A tryptophan sits on the surface of this fungal thioredoxin, right beside the pair of cysteines that the protein uses to reduce disulfides. The patch around it is the site for a 67-residue minibinder, which we follow through a ranked series of variants.

Target: MTVHEVKNLAEFRDTLEKNTVVLADFWAPWCGPCRFISPVVEKMSETTDSIHFIKVNVDEAEDVSQEYGIRAMPTFILFKDGDKADEVVGADPSKLEKLVNEYKS

Starting binder: DPNFPNVYEVRIEEDGSVWVEVRGEVTDDLIDRLMGLSEEELEELAEEAKRNAEDNPNGIPFQFRLR

Backbone model:
Amino acid sequence: MTVHEVKNLAEFRDTLEKNTVVLADFWAPWCGPCRFISPVVEKMSETTDSIHFIKVNVDEAEDVSQEYGIRAMPTFILFKDGDKADEVVGADPSKLEKLVNEYKS
Amino acid sequence: DPNFPNVYEVRIEEDGSVWVEVRGEVTDDLIDRLMGLSEEELEELAEEAKRNAEDNPNGIPFQFRLR
Repeated sequence: MTVHEVKNLAEFRDTLEKNTVVLADFWAPWCGPCRFISPVVEKMSETTDSIHFIKVNVDEAEDVSQEYGIRAMPTFILFKDGDKADEVVGADPSKLEKLVNEYKS
Repeated sequence: DPNFPNVYEVRIEEDGSVWVEVRGEVTDDLIDRLMGLSEEELEELAEEAKRNAEDNPNGIPFQFRLR
């Protein structure tokens, strides 16, 4: 498994400090589309070594979701050098793959 | 009498929590309008959502919690 669970804002900030490129999957247990796209994210994490993949349960990590204004799930945010570089809202595998491909090099 | 053609499901849970599935473009305005609905309006939206899902089953899905 190469998608790492992050449970609070302190862990989230530490992750951004330690990894140049991070893709964050904001999800919730009640979110069916989140479960639909989860295998796609797992597969990309197995084939993309240059990006650190994390997942954030918004019901458990409310401080993270509040910090980044997460309202809809799934939301994917790409961070580069600790700054938000891009996002994908919704379970859109094609758009997510395009985003990951743009940043993996 | 809100018109929400891109809402595809409304779930009202036993603990009072409510979440919706939307397909298509998400905006803060859409979310704010949904957050303002009364319980009666949410029940009406649940029925509208069934028809929306039958009429156009495609689109990029996402969900968010209203309650």

In the starting model, the binder's third strand runs across target loops that include Trp30, Ala72 and Ala91, while its first helix lies against the target's Arg71. Each trial mutates the incumbent, meaning the best design so far, and is compared with it. All structures and effects on binding here are computed predictions, not laboratory measurements.

The first trial is M35E/S38T. The binder's Met35, in the first helix, only grazes the target's Arg71, and its loop residue Ser38 makes no lasting contact. Introducing the pair leaves predicted affinity about where it was. Glu35 forms a salt bridge with Arg71, and the binder's Phe62 now meets the target's Gly90, but an exposed ion pair may barely repay the cost of displacing water. The starting design stays.

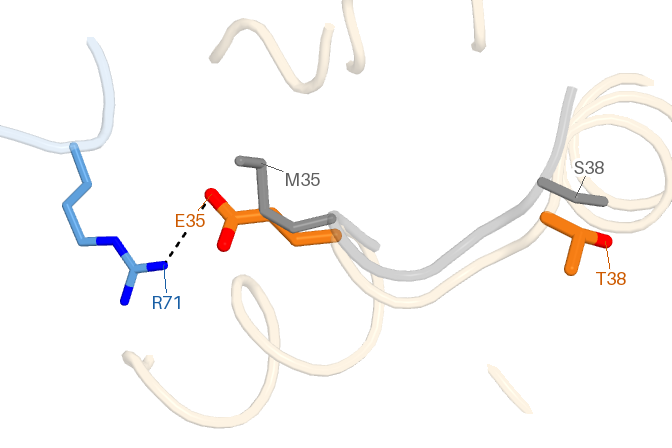
M35E/S38T near the target's Arg71, with old side chains in gray, new ones in orange and target residues in blue. Here and below, any dashes link polar atoms that lie close in one sampled model; the discussion ignores those that don't recur across predictions.

I60R replaces a third-strand isoleucine that rests against the target's Gly90, Ala91 and Asp92. This variant is predicted to be a weaker binder than the incumbent, and it has no reliable placement on the target. Even with Asp92 nearby, a long, charged side chain probably covers this loop less well than a nonpolar one.

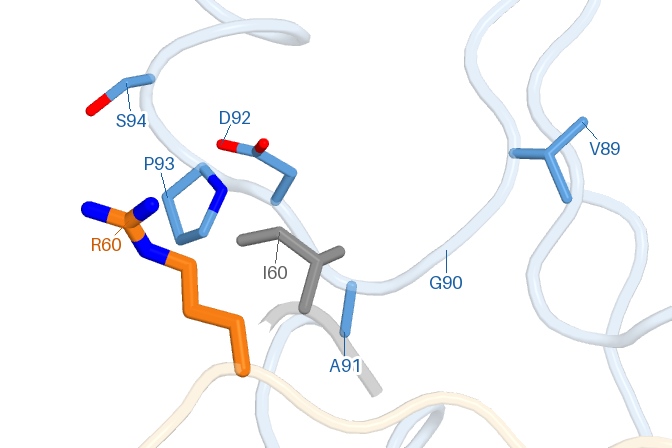
I60R beside the target's Val89 through Ser94.

F62L/F64W changes two phenylalanines on the same strand, both touching the target's Ala72. Basically, the pair pushes predicted binding downward. The bound arrangement becomes uncertain. Leucine may leave a gap or tryptophan may crowd the small alanine, but their effects cannot be separated.

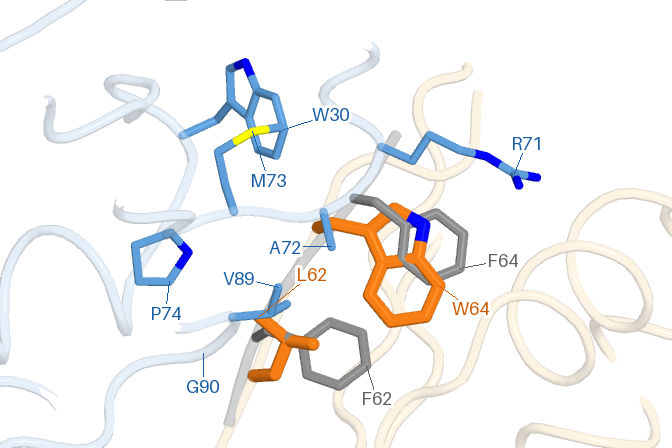
F62L/F64W with target residues including Trp30, Ala72 and Met73.

R65A trims a third-strand arginine that lies against the target's Trp30 and forms a salt bridge with its Asp59. With R65A, modelled binding comes out weaker than for the incumbent. No convincing complex emerges, plausibly because alanine has neither the reach to cover the ring nor a charge to pair with the acid.

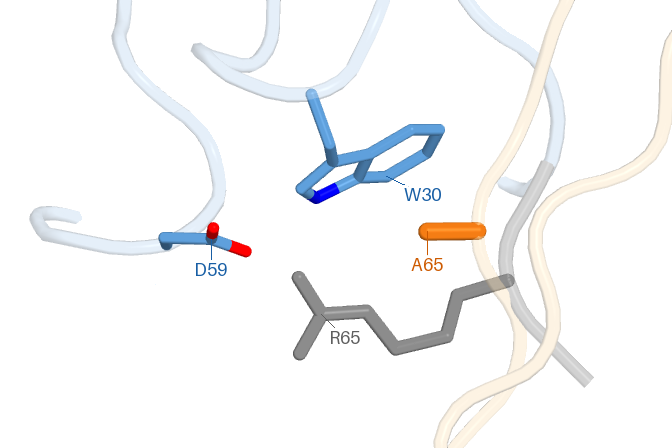
R65A overlaid on the earlier design's pose, with the target's Trp30 and Asp59.

I60Y returns to the isoleucine over the target's Gly90 to Asp92 loop. Introducing tyrosine lowers the binder's predicted affinity and leaves its position in doubt. The ring's bulk or its polar hydroxyl could be responsible.

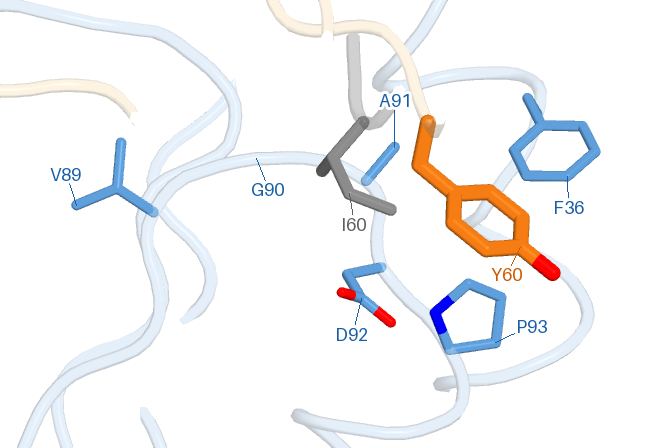
I60Y with the target's Phe36 and Val89 through Pro93.

D32L swaps out a first-helix aspartate that forms a salt bridge with the target's Arg71. The variant is a weaker binder than the incumbent in the prediction, with no dependable geometry. Leucine cannot balance the arginine's charge, which likely accounts for the loss.

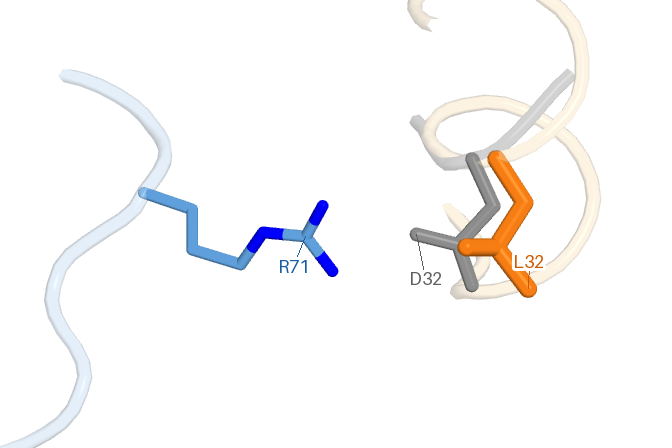
D32L superimposed on the earlier design's pose, beside the target's Arg71.

I31P/I60Y alters two binder isoleucines: Ile31, which leans on the target's Arg71 from the first helix, and Ile60, over the target's Gly90 loop. Together they push computed binding downward, and the model cannot settle on a complex. Proline tends to disrupt helices, but I60Y is already unfavorable alone, so the proline's share is unknown.

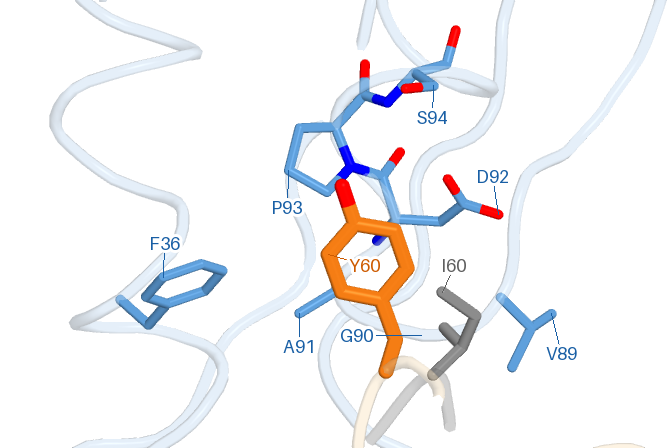
I60Y from I31P/I60Y, overlaid on the earlier design's pose, with the target's Phe36 and Val89 through Ser94.

R51E/N56D changes the binder's Arg51, in the second helix, and Asn56, in a loop, neither in steady contact with the target. With this pair, predicted binding comes out weaker than for the incumbent, and the placement is unreliable. Direct contacts do not explain it, though extra negative charge on an already acidic binder might.

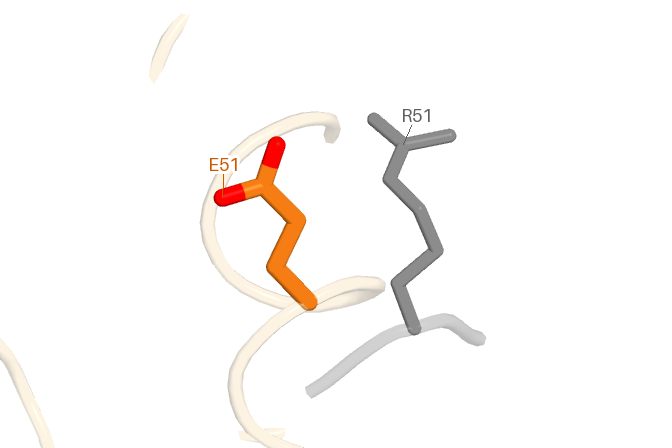
R51E from R51E/N56D, with no target residue close enough to draw.

P61F replaces a third-strand proline that touches the target's Pro33 and Ala91 and shares a backbone hydrogen bond with the latter. Introducing it keeps predicted affinity about level. Phe61 retains the Pro33 contact and the hydrogen bond, but neither it nor Ile60 nestles against Ala91 any longer. Elsewhere, the binder's Trp19 moves from the target's Trp30 to Pro33, the binder's Ser17 meets Trp30, and its Glu25 pairs with the target's Lys95. Gains and losses seem to cancel, and the starting design remains the incumbent.

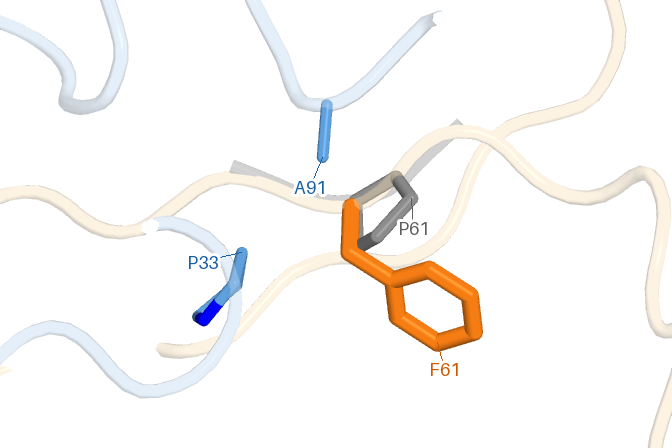
P61F with the target's Pro33 and Ala91.

L66R changes a loop leucine just past the third strand, with no lasting target contact. This variant is predicted to be a far stronger binder than the incumbent, and it takes over. Arg66 makes no steady contact either, but the binder's Trp19 leaves the target's Trp30 for Gly32 and Pro33, while the binder's Ser17 settles against Trp30. A similar shift accompanies P61F without a net gain, so contacts alone are an incomplete explanation. Removing a possibly exposed leucine or offsetting the binder's negative charge may help.

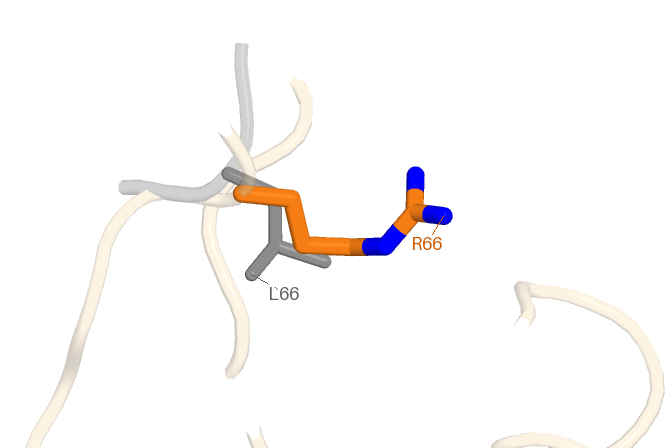
L66R, with no target residue near enough to show.

D28E, made with L66R now in place, lengthens a first-helix aspartate that pairs with the target's Arg71 and sits near its like-charged Glu87. Basically, the mutation moves predicted binding nowhere, and it is not kept. Glu28 has both the same salt bridge and the same acidic neighbor, so the balance presumably holds.

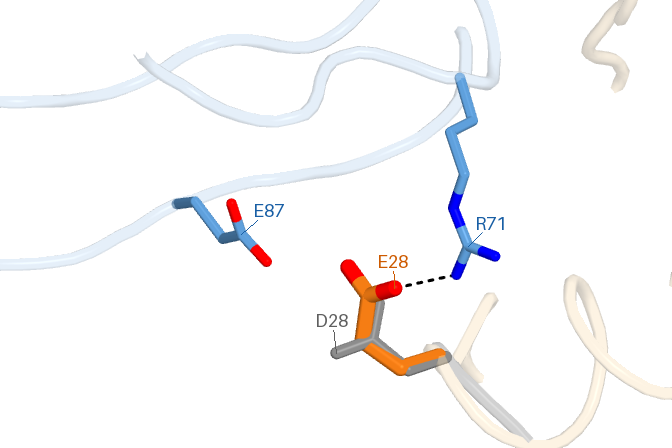
D28E with the target's Arg71 and Glu87.

I60F replaces the strand isoleucine, which in this incumbent touches the target's Gly90 and Asp92. With I60F, modelled binding comes out about equal, so isoleucine stays. Phe60 lies a little farther along the target, against Ala91, Asp92 and Pro93. A ring can apparently fit, which casts suspicion on tyrosine's hydroxyl, although I60Y was tested without L66R.

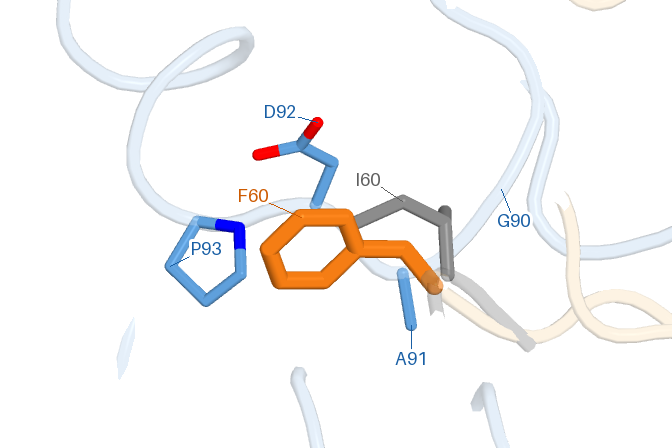
I60F beside the target's Gly90 through Pro93.

I60Q/P61F changes that same isoleucine along with the proline that meets the target's Pro33 and Ala91. Introducing both sharply lowers predicted affinity, leaving no trustworthy bound structure. Since P61F alone is neutral in the starting design, the polar glutamine is the likelier cause, but the combination could also matter.

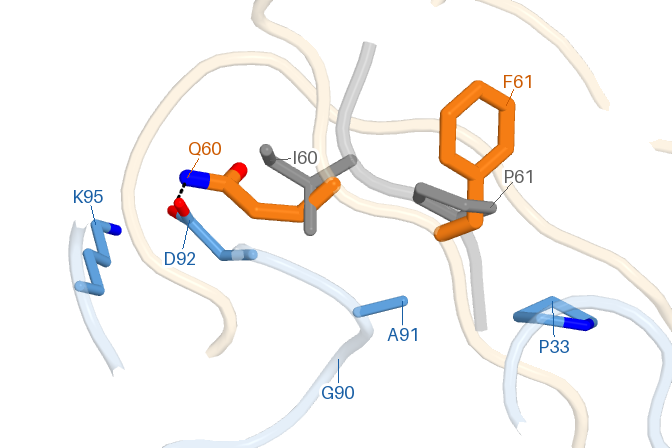
I60Q/P61F with the target's Pro33, Gly90 through Asp92, and Lys95.

R65Y puts an aromatic ring in place of the arginine that spans the target's Trp30 and Asp59. The variant is expected to be a weaker binder than the incumbent. Tyr65 still lies against Trp30, but the salt bridge is gone. Taken with R65A, this suggests that covering the tryptophan is only part of the job and that the positive charge matters too.

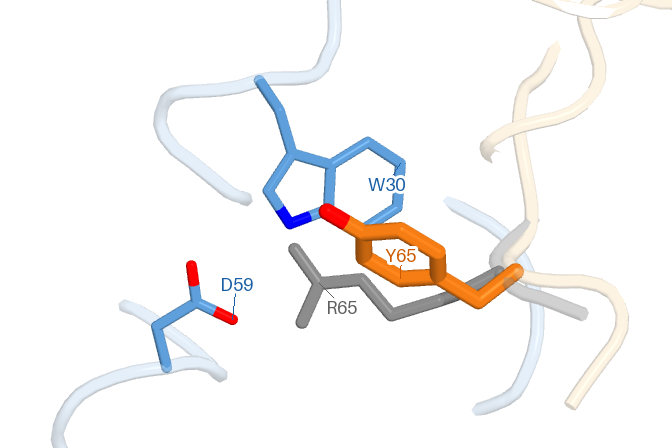
R65Y with the target's Trp30 and Asp59.

D1S/Y8R alters the binder's N-terminal aspartate and a first-strand tyrosine, neither of which steadily touches the target. The pair pushes predicted binding upward and joins L66R in the incumbent. Ser1 and Arg8 make no lasting contacts either, so the interface offers no direct explanation, and neither can take sole credit. Both make the binder less negative, a trend that would also fit L66R and, in reverse, R51E/N56D.

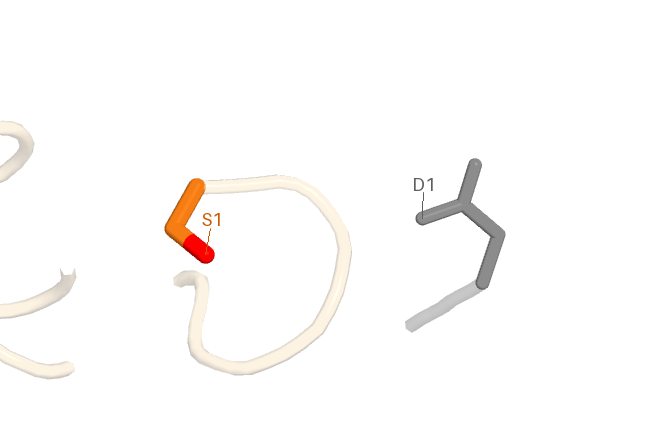
D1S from D1S/Y8R, with the earlier binder overlaid on the variant's pose and no target residue close enough to draw.

I60N/F64N places asparagines at two third-strand positions, where Ile60 meets the target's Gly90 and Asp92 and Phe64 meets its Ala72. With these mutations, computed binding comes out far weaker than for the incumbent, and the binder finds no clear seat. Small polar amides are probably poor substitutes for nonpolar surface, though the loss cannot be divided between them.

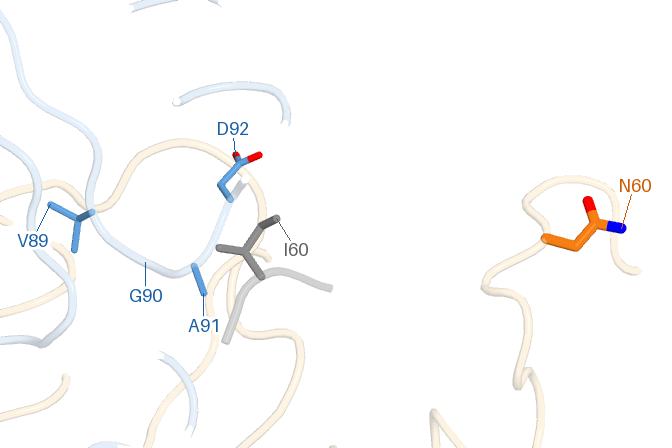
I60N from I60N/F64N, laid over the earlier design's pose, with the target's Val89 through Asp92.

I31D replaces the first-helix isoleucine, which now touches both Arg71 and Ala72 of the target. Introducing it greatly lowers predicted affinity, and the complex becomes ill defined. An acid near arginine may look attractive, but here it likely gives up close packing and forces a charge into a sheltered spot.

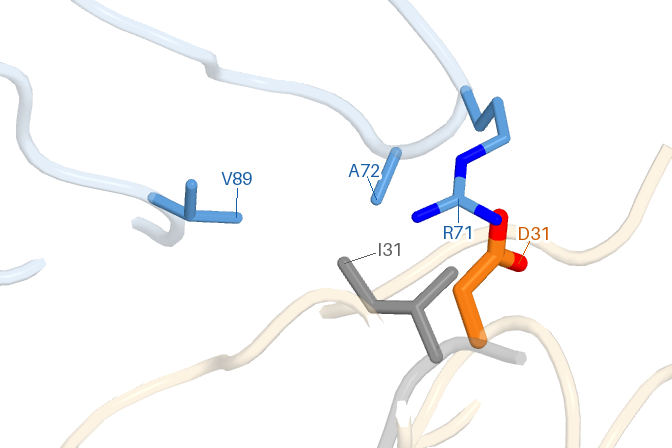
I31D overlaid on the earlier design's pose, with the target's Arg71, Ala72 and Val89.

D28E/I60V lengthens the aspartate near the target's Arg71 and Glu87 and shortens the isoleucine on its Gly90 and Asp92. This variant is essentially no different from the incumbent in predicted binding, and it is set aside. Both new residues keep their predecessors' partners, although the binder's Phe64 loses touch with the target's Ala72. Preserving the chemistry at each position appears to be enough.

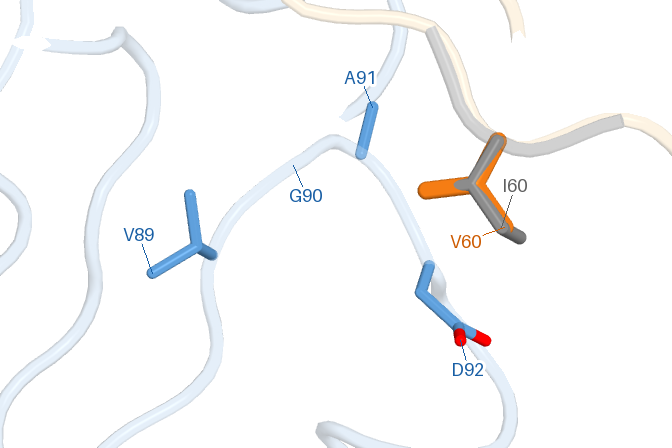
I60V from D28E/I60V, beside the target's Val89 through Asp92.

F64K exchanges a third-strand phenylalanine lying against the target's Ala72 for lysine. Basically, it pushes predicted binding steeply downward, with no credible docked arrangement. As a lone mutation, it shows that this position is sensitive in its own right, probably because a flexible, charged chain cannot replace a broad nonpolar ring.

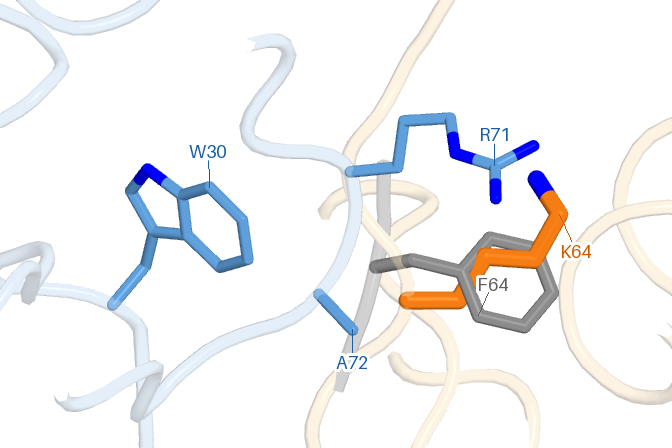
F64K with the target's Trp30, Arg71 and Ala72.

The best design overall is D1S/Y8R/L66R, which has a confidently modelled interface and is predicted to bind far better than the start.

Final binder: SPNFPNVREVRIEEDGSVWVEVRGEVTDDLIDRLMGLSEEELEELAEEAKRNAEDNPNGIPFQFRRR

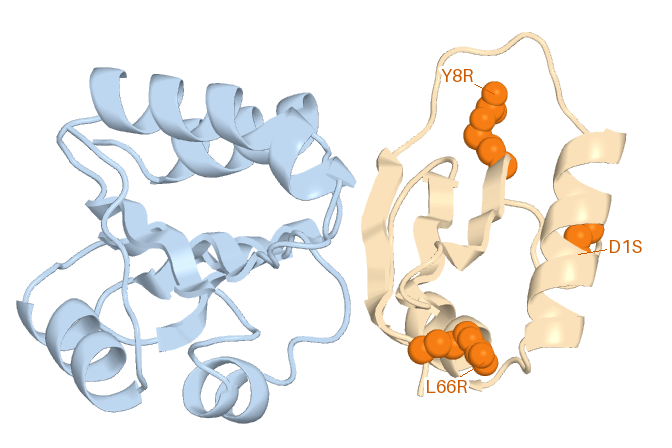
The whole final complex, with the target in pale blue, the binder in pale orange and the side chains of D1S/Y8R/L66R as orange spheres.

For this target, the predictions favor a strand held by backbone hydrogen bonds, from the binder's Pro61 to the target's Ala91 and from the binder's Gln63 to the target's Met73. Along that strand, position 60 does best with a nonpolar side chain such as isoleucine, valine or phenylalanine. Phenylalanines at 62 and 64 cover the target's Ala72, with the clearer evidence for 64, and arginine at 65 serves both its Trp30 and Asp59. On the binder's first helix, the favored pattern around the target's Arg71 is isoleucine at 31, aspartate at 32 and either acid at 28.

The predictions argue against polar or charged side chains at binder positions 60 and 64, an acid at 31, and giving up the salt bridges at 32 or 65. All the retained mutations lie outside the steady contacts, so the favored approach is to preserve that interface and, more tentatively, to make the binder's remaining surface less negative.